The target was guanine nucleotide-binding protein alpha-13 subunit (gpa-13), a G protein alpha subunit from Caenorhabditis briggsae.

Target sequence: GCNSSSLNKLQVPEVRASRSNTPASQKSSDQSYSHIRLLLLGSAESGKTTVLEQVRLLYKQHFTESEYFHRRAFIYHNIFKCIKSLCRAMKMSDIGFADPINMGRSQSIIADEENHYGIFSKELAEKIKCIWADKSMQSLYARRSQFNLNDSAAYFLNNLDKINTLDYKPSDRDLIMAYVPTCGVQNVIFTASNQSFQLFDIGGQKIDRRKWATQYEGIDAIFFCLAISEYDQKMNEDMVTNRLDDALKLLETISEEPMFATTPIYLFLNEIDVFCEKLDVIPLSNYRKDFPGGDQDDALDFMENLAVAALGKRDKSLYRVYRCIAIDTQMMAELLSTVFKDIMKRKR

Starting nanobody (VHH): EVQLVESGGGVVQPGGSLRLSCAASGFTFSSYALYWYRQAAGIERELIASISSGGRTNYVDSVKGRFTISRDNSENTMYLQMNSLRAEDTGLYYCARAPYGSSRTAFKLSGTSYDYWGQGTLVTVSS

The site lay near the target's C-terminus, spanning an acidic patch (Asp295, Asp297, Asp298), a strand carrying Arg323, and a helix bearing Gln330, Met331 and Glu334. The binder's CDR2 faced the patch, its CDR3 met the strand and helix, and its CDR1 reached target Asp328 and Glu334. Numbering is sequential along each chain, not by an antibody scheme. All structures and changes in binding were computed, and none was measured experimentally.

## Mutant 1: R56S/Y100S/K108E

In CDR2, Arg56 had formed salt bridges across the target's acidic patch. In CDR3, Tyr100 had rested on target Arg323, Cys324 and Met331, while Lys108 had no lasting partner. Predicted affinity fell sharply, and the starting design remained the reference, the best design so far.

The mutant could not be placed reliably on the target. Losing the salt bridges was a plausible cause, though the edits were not separated.

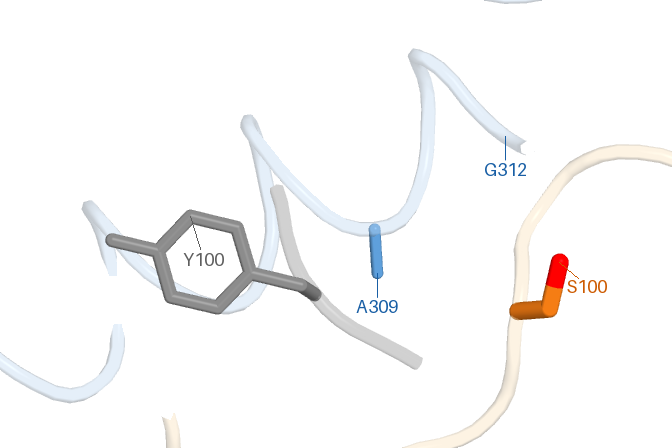
Y100S near target Ala309 and Gly312, with the old binder overlaid on the new pose (old side chain gray, new orange, target residues blue). Throughout, dashed lines are the polar contacts of just the one model drawn; the discussion ignores those that don't recur across predictions.

## Mutant 2: S31Y/Y100S/S102Y/S103T/K108Q

Ser31 in CDR1 had only grazed target Ile325 and Met331, Tyr100 had spanned strand and helix, and the other edited CDR3 residues had no stable contacts. This was a far better predicted binder and became the reference.

The pose shifted. Binder Tyr31 lay against target Asp273, Ile325 and Met331, while Ser100 met Met331 and Leu335 and hydrogen-bonded to Glu334. Binder Thr103 bonded to target Glu304 and leaned on Tyr322 and Arg323; Tyr102 only skimmed Arg323, and Gln108 stayed free. Binder Gly101 paired backbone to backbone with Arg323, and Tyr116 replaced Tyr32 in bonding to Glu334. A smaller residue at 100 may have let CDR3 approach the strand, but no edit could be credited alone.

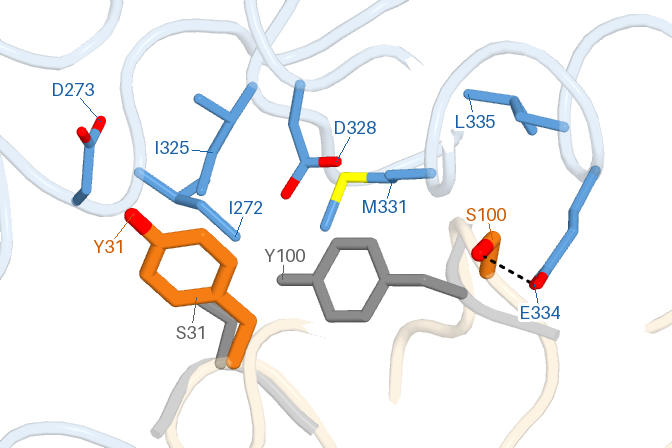
Y100S and S31Y with target Asp273, Ile325, Met331, Glu334 and Leu335.

## Mutant 3: S53T

Ser53 in CDR2 had lightly brushed target Gln296. Predicted affinity was essentially unchanged, and the reference stood.

Thr53 hydrogen-bonded to Gln296, as did the binder's Gly54 backbone, but Thr103 lost its bond to target Glu304. Gains and losses may have cancelled.

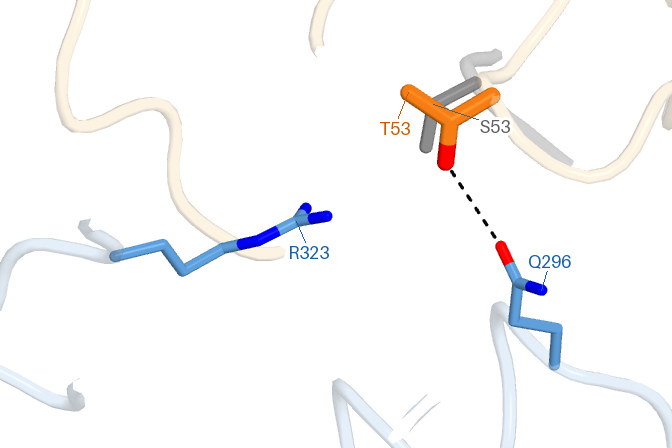
S53T with target Gln296 and Arg323.

## Mutant 4: F107W/T112S

Neither Phe107 nor Thr112, both in CDR3, had consistently reached the target. The calculation was indifferent to the pair, which was not kept.

Trp107 lay against target Lys316, Ser317 and Arg320 and bonded to the Lys316 backbone. Binder Thr103 and Tyr116 lost hydrogen bonds, however, perhaps offsetting the added surface.

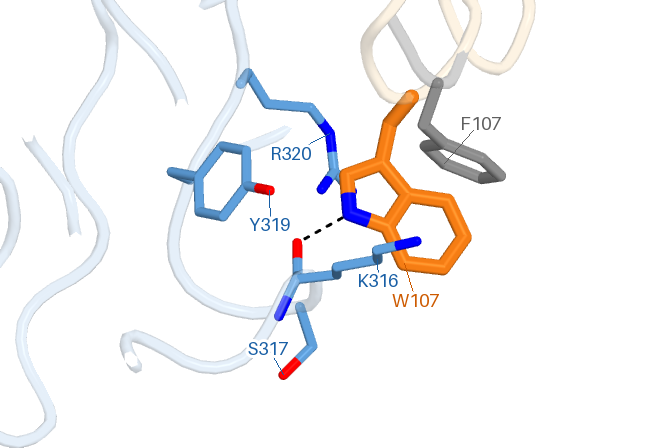
F107W with target Lys316, Ser317, Tyr319 and Arg320.

## Mutant 5: Y31F/S100H/G101Y

Binder Tyr31 had covered target Asp273, Ile325 and Met331, Ser100 had held the Glu334 helix, and Gly101 had paired with Arg323. The edits were predicted to diminish binding and were dropped.

In a shifted pose, Phe31 stayed on Asp273 and Ile325, His100 bonded to the Arg323 backbone, and Tyr101 reached target Tyr322, Leu335 and Thr338. Binder Thr103 lost its hold on target Glu304. Bulk at 100 and 101 may have displaced the loop, although the missing hydroxyl at 31 could also have mattered.

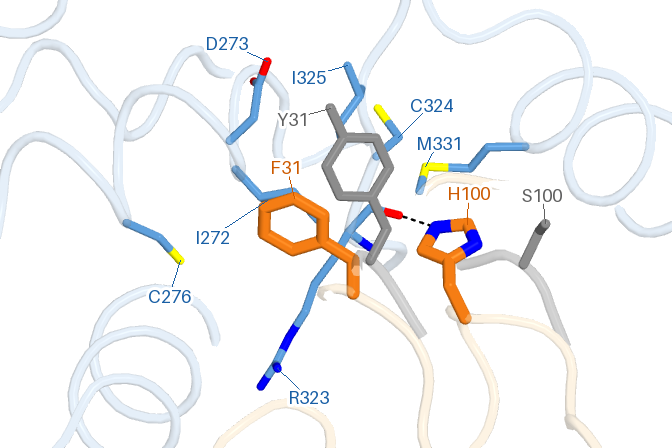
Y31F and S100H with target Ile272, Asp273, Arg323, Ile325 and Met331.

## Mutant 6: A33W

Ala33 in CDR1 had no regular partner on the target. Predicted affinity rose slightly, making this the reference.

Trp33 found no partner either, and binder Tyr31 lost contact with target Met331. The contacts did not explain the gain.

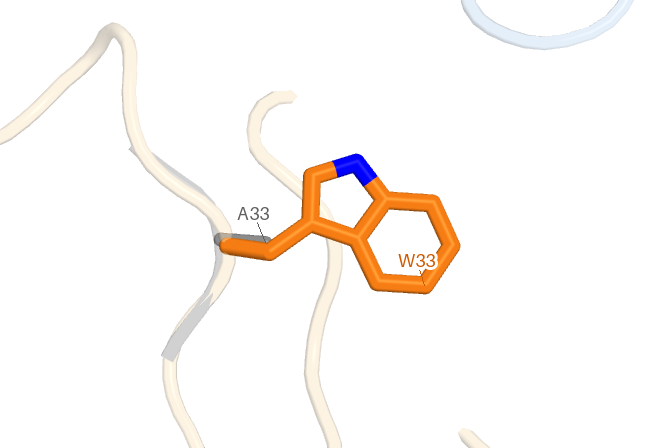
A33W, with no target residue close enough to draw.

## Mutant 7: Q108W

Gln108 in CDR3 had made no persistent contact. Tryptophan was disfavored by the calculation, so glutamine stayed.

Trp108 settled against target Tyr322 and binder Tyr31 regained Met331, while Tyr116 stopped resting on target Glu334. Accommodating the large ring may have disturbed the fit along the helix.

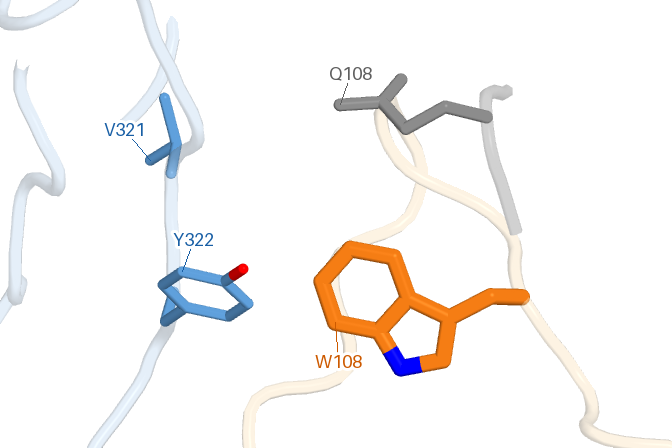
Q108W with target Val321 and Tyr322, the old binder overlaid on the new pose.

## Mutant 8: W33A/S53R/T112S

Binder Ser53 had just reached target Gln296 and Asp297, whereas Trp33 and Thr112 lacked stable contacts. Predicted binding held level, and the reference was retained.

Arg53 hydrogen-bonded to Gln296 but formed no salt bridge with the nearby aspartates, which may be why the added charge brought no evident benefit. Ala33 and Ser112 were unengaged.

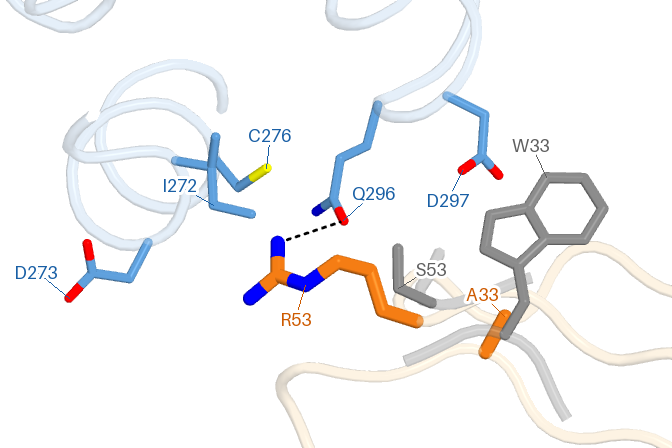
S53R and W33A with target Ile272, Asp273, Cys276, Gln296 and Asp297.

## Mutant 9: Y102S

Tyr102 in CDR3 had made only glancing contact with target Arg323. Restoring serine left predicted affinity about the same, and the edit was not adopted.

Ser102 touched Arg323 just as lightly, suggesting that the ring had contributed little.

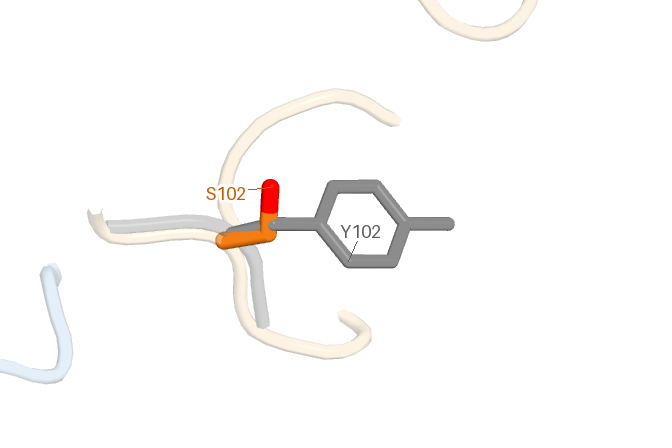
Y102S, with no target residue within drawing range.

## Mutant 10: S30R/Y102S/D115Q

Ser30 in CDR1 and Asp115 in CDR3 had no lasting contacts, and Tyr102 had skimmed target Arg323. The combination was slightly favored by the calculation and became the reference.

None of the new side chains gained a firm contact, though binder Tyr31 reached target Cys276. Since Y102S alone had been neutral, a more positive binder may have suited this acidic site.

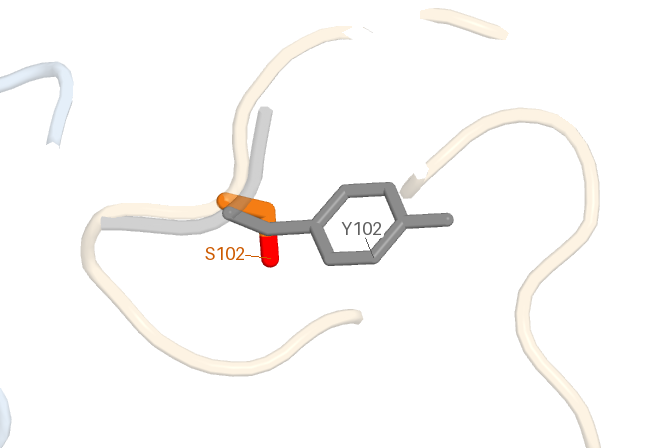
Y102S, with no target residue near enough to show.

## Mutant 11: Y31V/G54N/R56H/T103R/R104Y

Binder Tyr31 had lain across target Ile272, Asp273, Cys276 and Ile325. Gly54 had bordered the acidic patch that Arg56 bridged. Thr103 had contacted target Glu304, Val321 and Tyr322, and Arg104 had met Asp301, Glu304 and Asn305. The mutant was a poorer predicted binder and was set aside.

Val31 kept only Ile325. Asn54 and His56 hydrogen-bonded to target Asp295, but the salt bridges from 56 were gone, and Tyr104 disengaged. Arg103 paired with Asp301 and Glu304 while sitting near the like charge of target Arg323. The losses and this repulsion probably outweighed the new ion pairs.

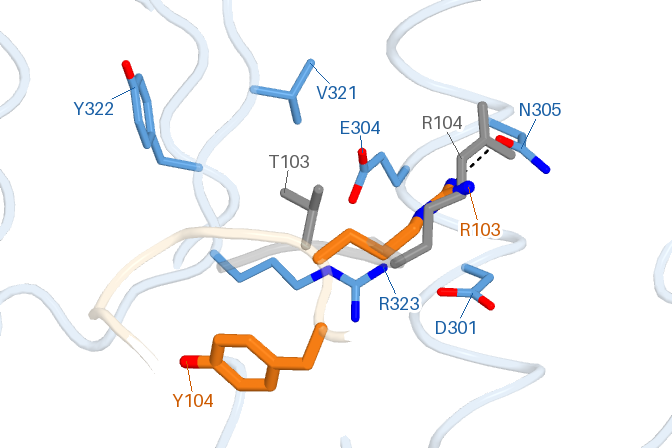
T103R and R104Y with target Asp301, Glu304, Asn305 and Arg323.

## Mutant 12: Y31F/G54Y/T103W/Y116N

Binder Tyr31 had covered the surface around target Ile325, Gly54 had grazed Gln296 and Asp297, Thr103 had sat between Glu304 and the strand, and Tyr116 had leaned on Glu334. Predicted affinity fell steeply, leaving the reference in place.

Trp103 spread over target Leu269, Ile272, Leu300, Glu304 and Arg323, Tyr54 met Asp295 and Gln296, and Phe31 kept most of the old footprint. Asn116 scarcely reached Glu334. Crowding by the new rings or loss of the ring at 116 could have been responsible; the extra contacts did not compensate.

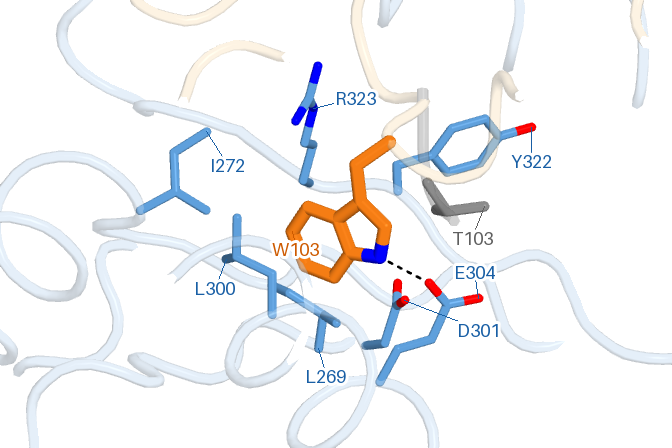
T103W with target Leu269, Ile272, Leu300, Glu304 and Arg323.

## Mutant 13: W33A/G111P/T112S/S113E/Q115D

Binder Trp33 had by now come to brush target Arg323, while the edited CDR3 residues had no regular partners. The set was predicted to boost binding slightly and became the reference.

No favorable contact appeared. Binder Asp115 sat near the like-charged target Glu334, and Arg104 lost contacts with Asp301 and Asn305. Proline may have stiffened CDR3, but the contacts left the gain unexplained.

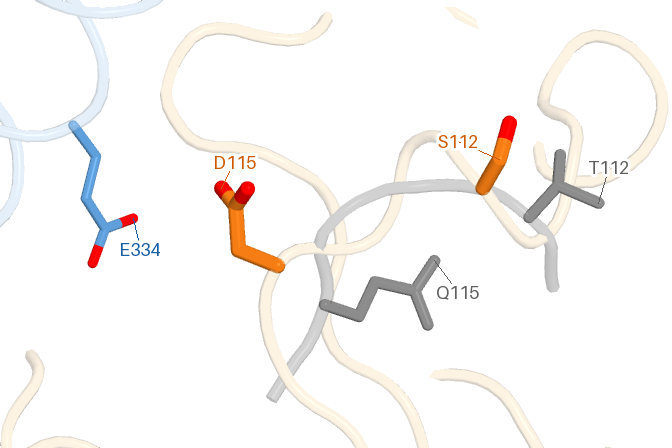
Q115D and T112S with target Glu334.

## Mutant 14: N58Y

Asn58 in CDR2 had not engaged the target. The calculation showed no preference, and asparagine stayed.

Tyr58 also lacked a stable contact, which probably made the swap immaterial.

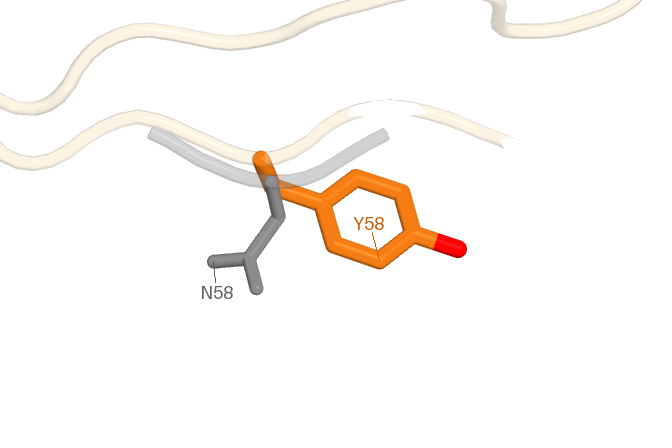
N58Y, with no target residue close enough to appear.

## Mutant 15: G26Q

Gly26 in CDR1 had been in marginal contact with target Gln330. Predicted affinity hardly moved, and the edit was not carried forward.

Gln26 remained just as marginal. Binder Arg30 gained a salt bridge to target Glu277 and Tyr116 a hydrogen bond to Gln330, apparently adding little.

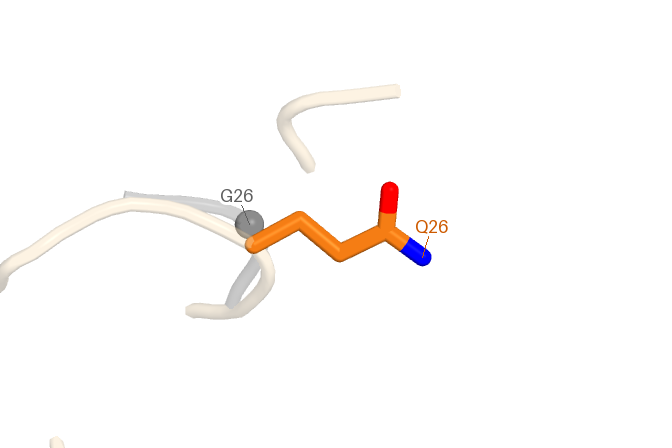
G26Q, with no target residue near enough to draw.

## Mutant 16: R30S/T105Y

Neither Arg30 in CDR1 nor Thr105 in CDR3 had held a lasting contact. The mutant was a comparable predicted binder, so the reference stood.

Ser30 was free and Tyr105 only grazed target Asp297. Binder Arg104 gained a salt bridge to target Asp301 while Gly101 lost its pairing with Arg323, possibly an even trade. Together with mutant 13, this weakened the idea that overall positive charge helped.

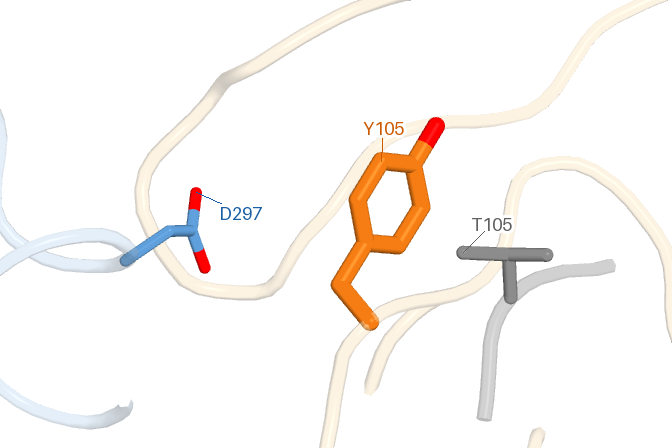
T105Y with target Asp297, the old binder overlaid on the new pose.

## The best design and what the predictions favored

Mutant 13 was the best overall and a far better predicted binder than the start, with the only large gain coming at mutant 2. Its net edits were S30R/S31Y/Y100S/S103T/K108Q/G111P/T112S/S113E.

Final sequence: EVQLVESGGGVVQPGGSLRLSCAASGFTFRYYALYWYRQAAGIERELIASISSGGRTNYVDSVKGRFTISRDNSENTMYLQMNSLRAEDTGLYYCARAPSGSTRTAFQLSPSEYDYWGQGTLVTVSS

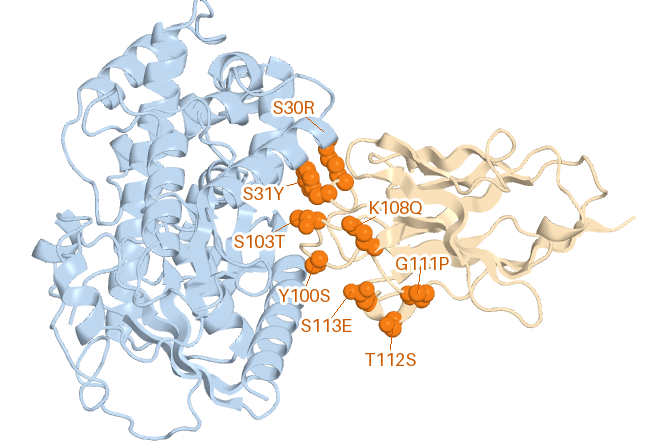
The final complex, with the target pale blue, the binder pale orange and side chains that differ from the start as orange spheres.

The predictions favored compact CDR3 residues against the target's strand and helices: serine at 100 for Met331, Glu334 and Leu335, glycine at 101 along the Arg323 backbone, and threonine at 103 beside Glu304. Around these they favored tyrosine at binder position 31 over target Asp273 and Ile325, arginine at 56 for the acidic patch, and tyrosine at 116 on Glu334. All these preferences were inferred from combined edits. Binder Val2, Thr28, Ser52 and Arg97 met target Gln330, Asp328, Asp297 and Glu334, respectively, in both the starting and final designs, but were never varied.

The edits tried at binder positions 26, 53, 58, 102 and 107 made little predicted difference. The calculation disfavored tryptophan at 108 and every combination that removed Arg56, replaced Tyr31 or Tyr116, or added bulk at 100, 101 or 103, even when the larger side chains reached more of the target.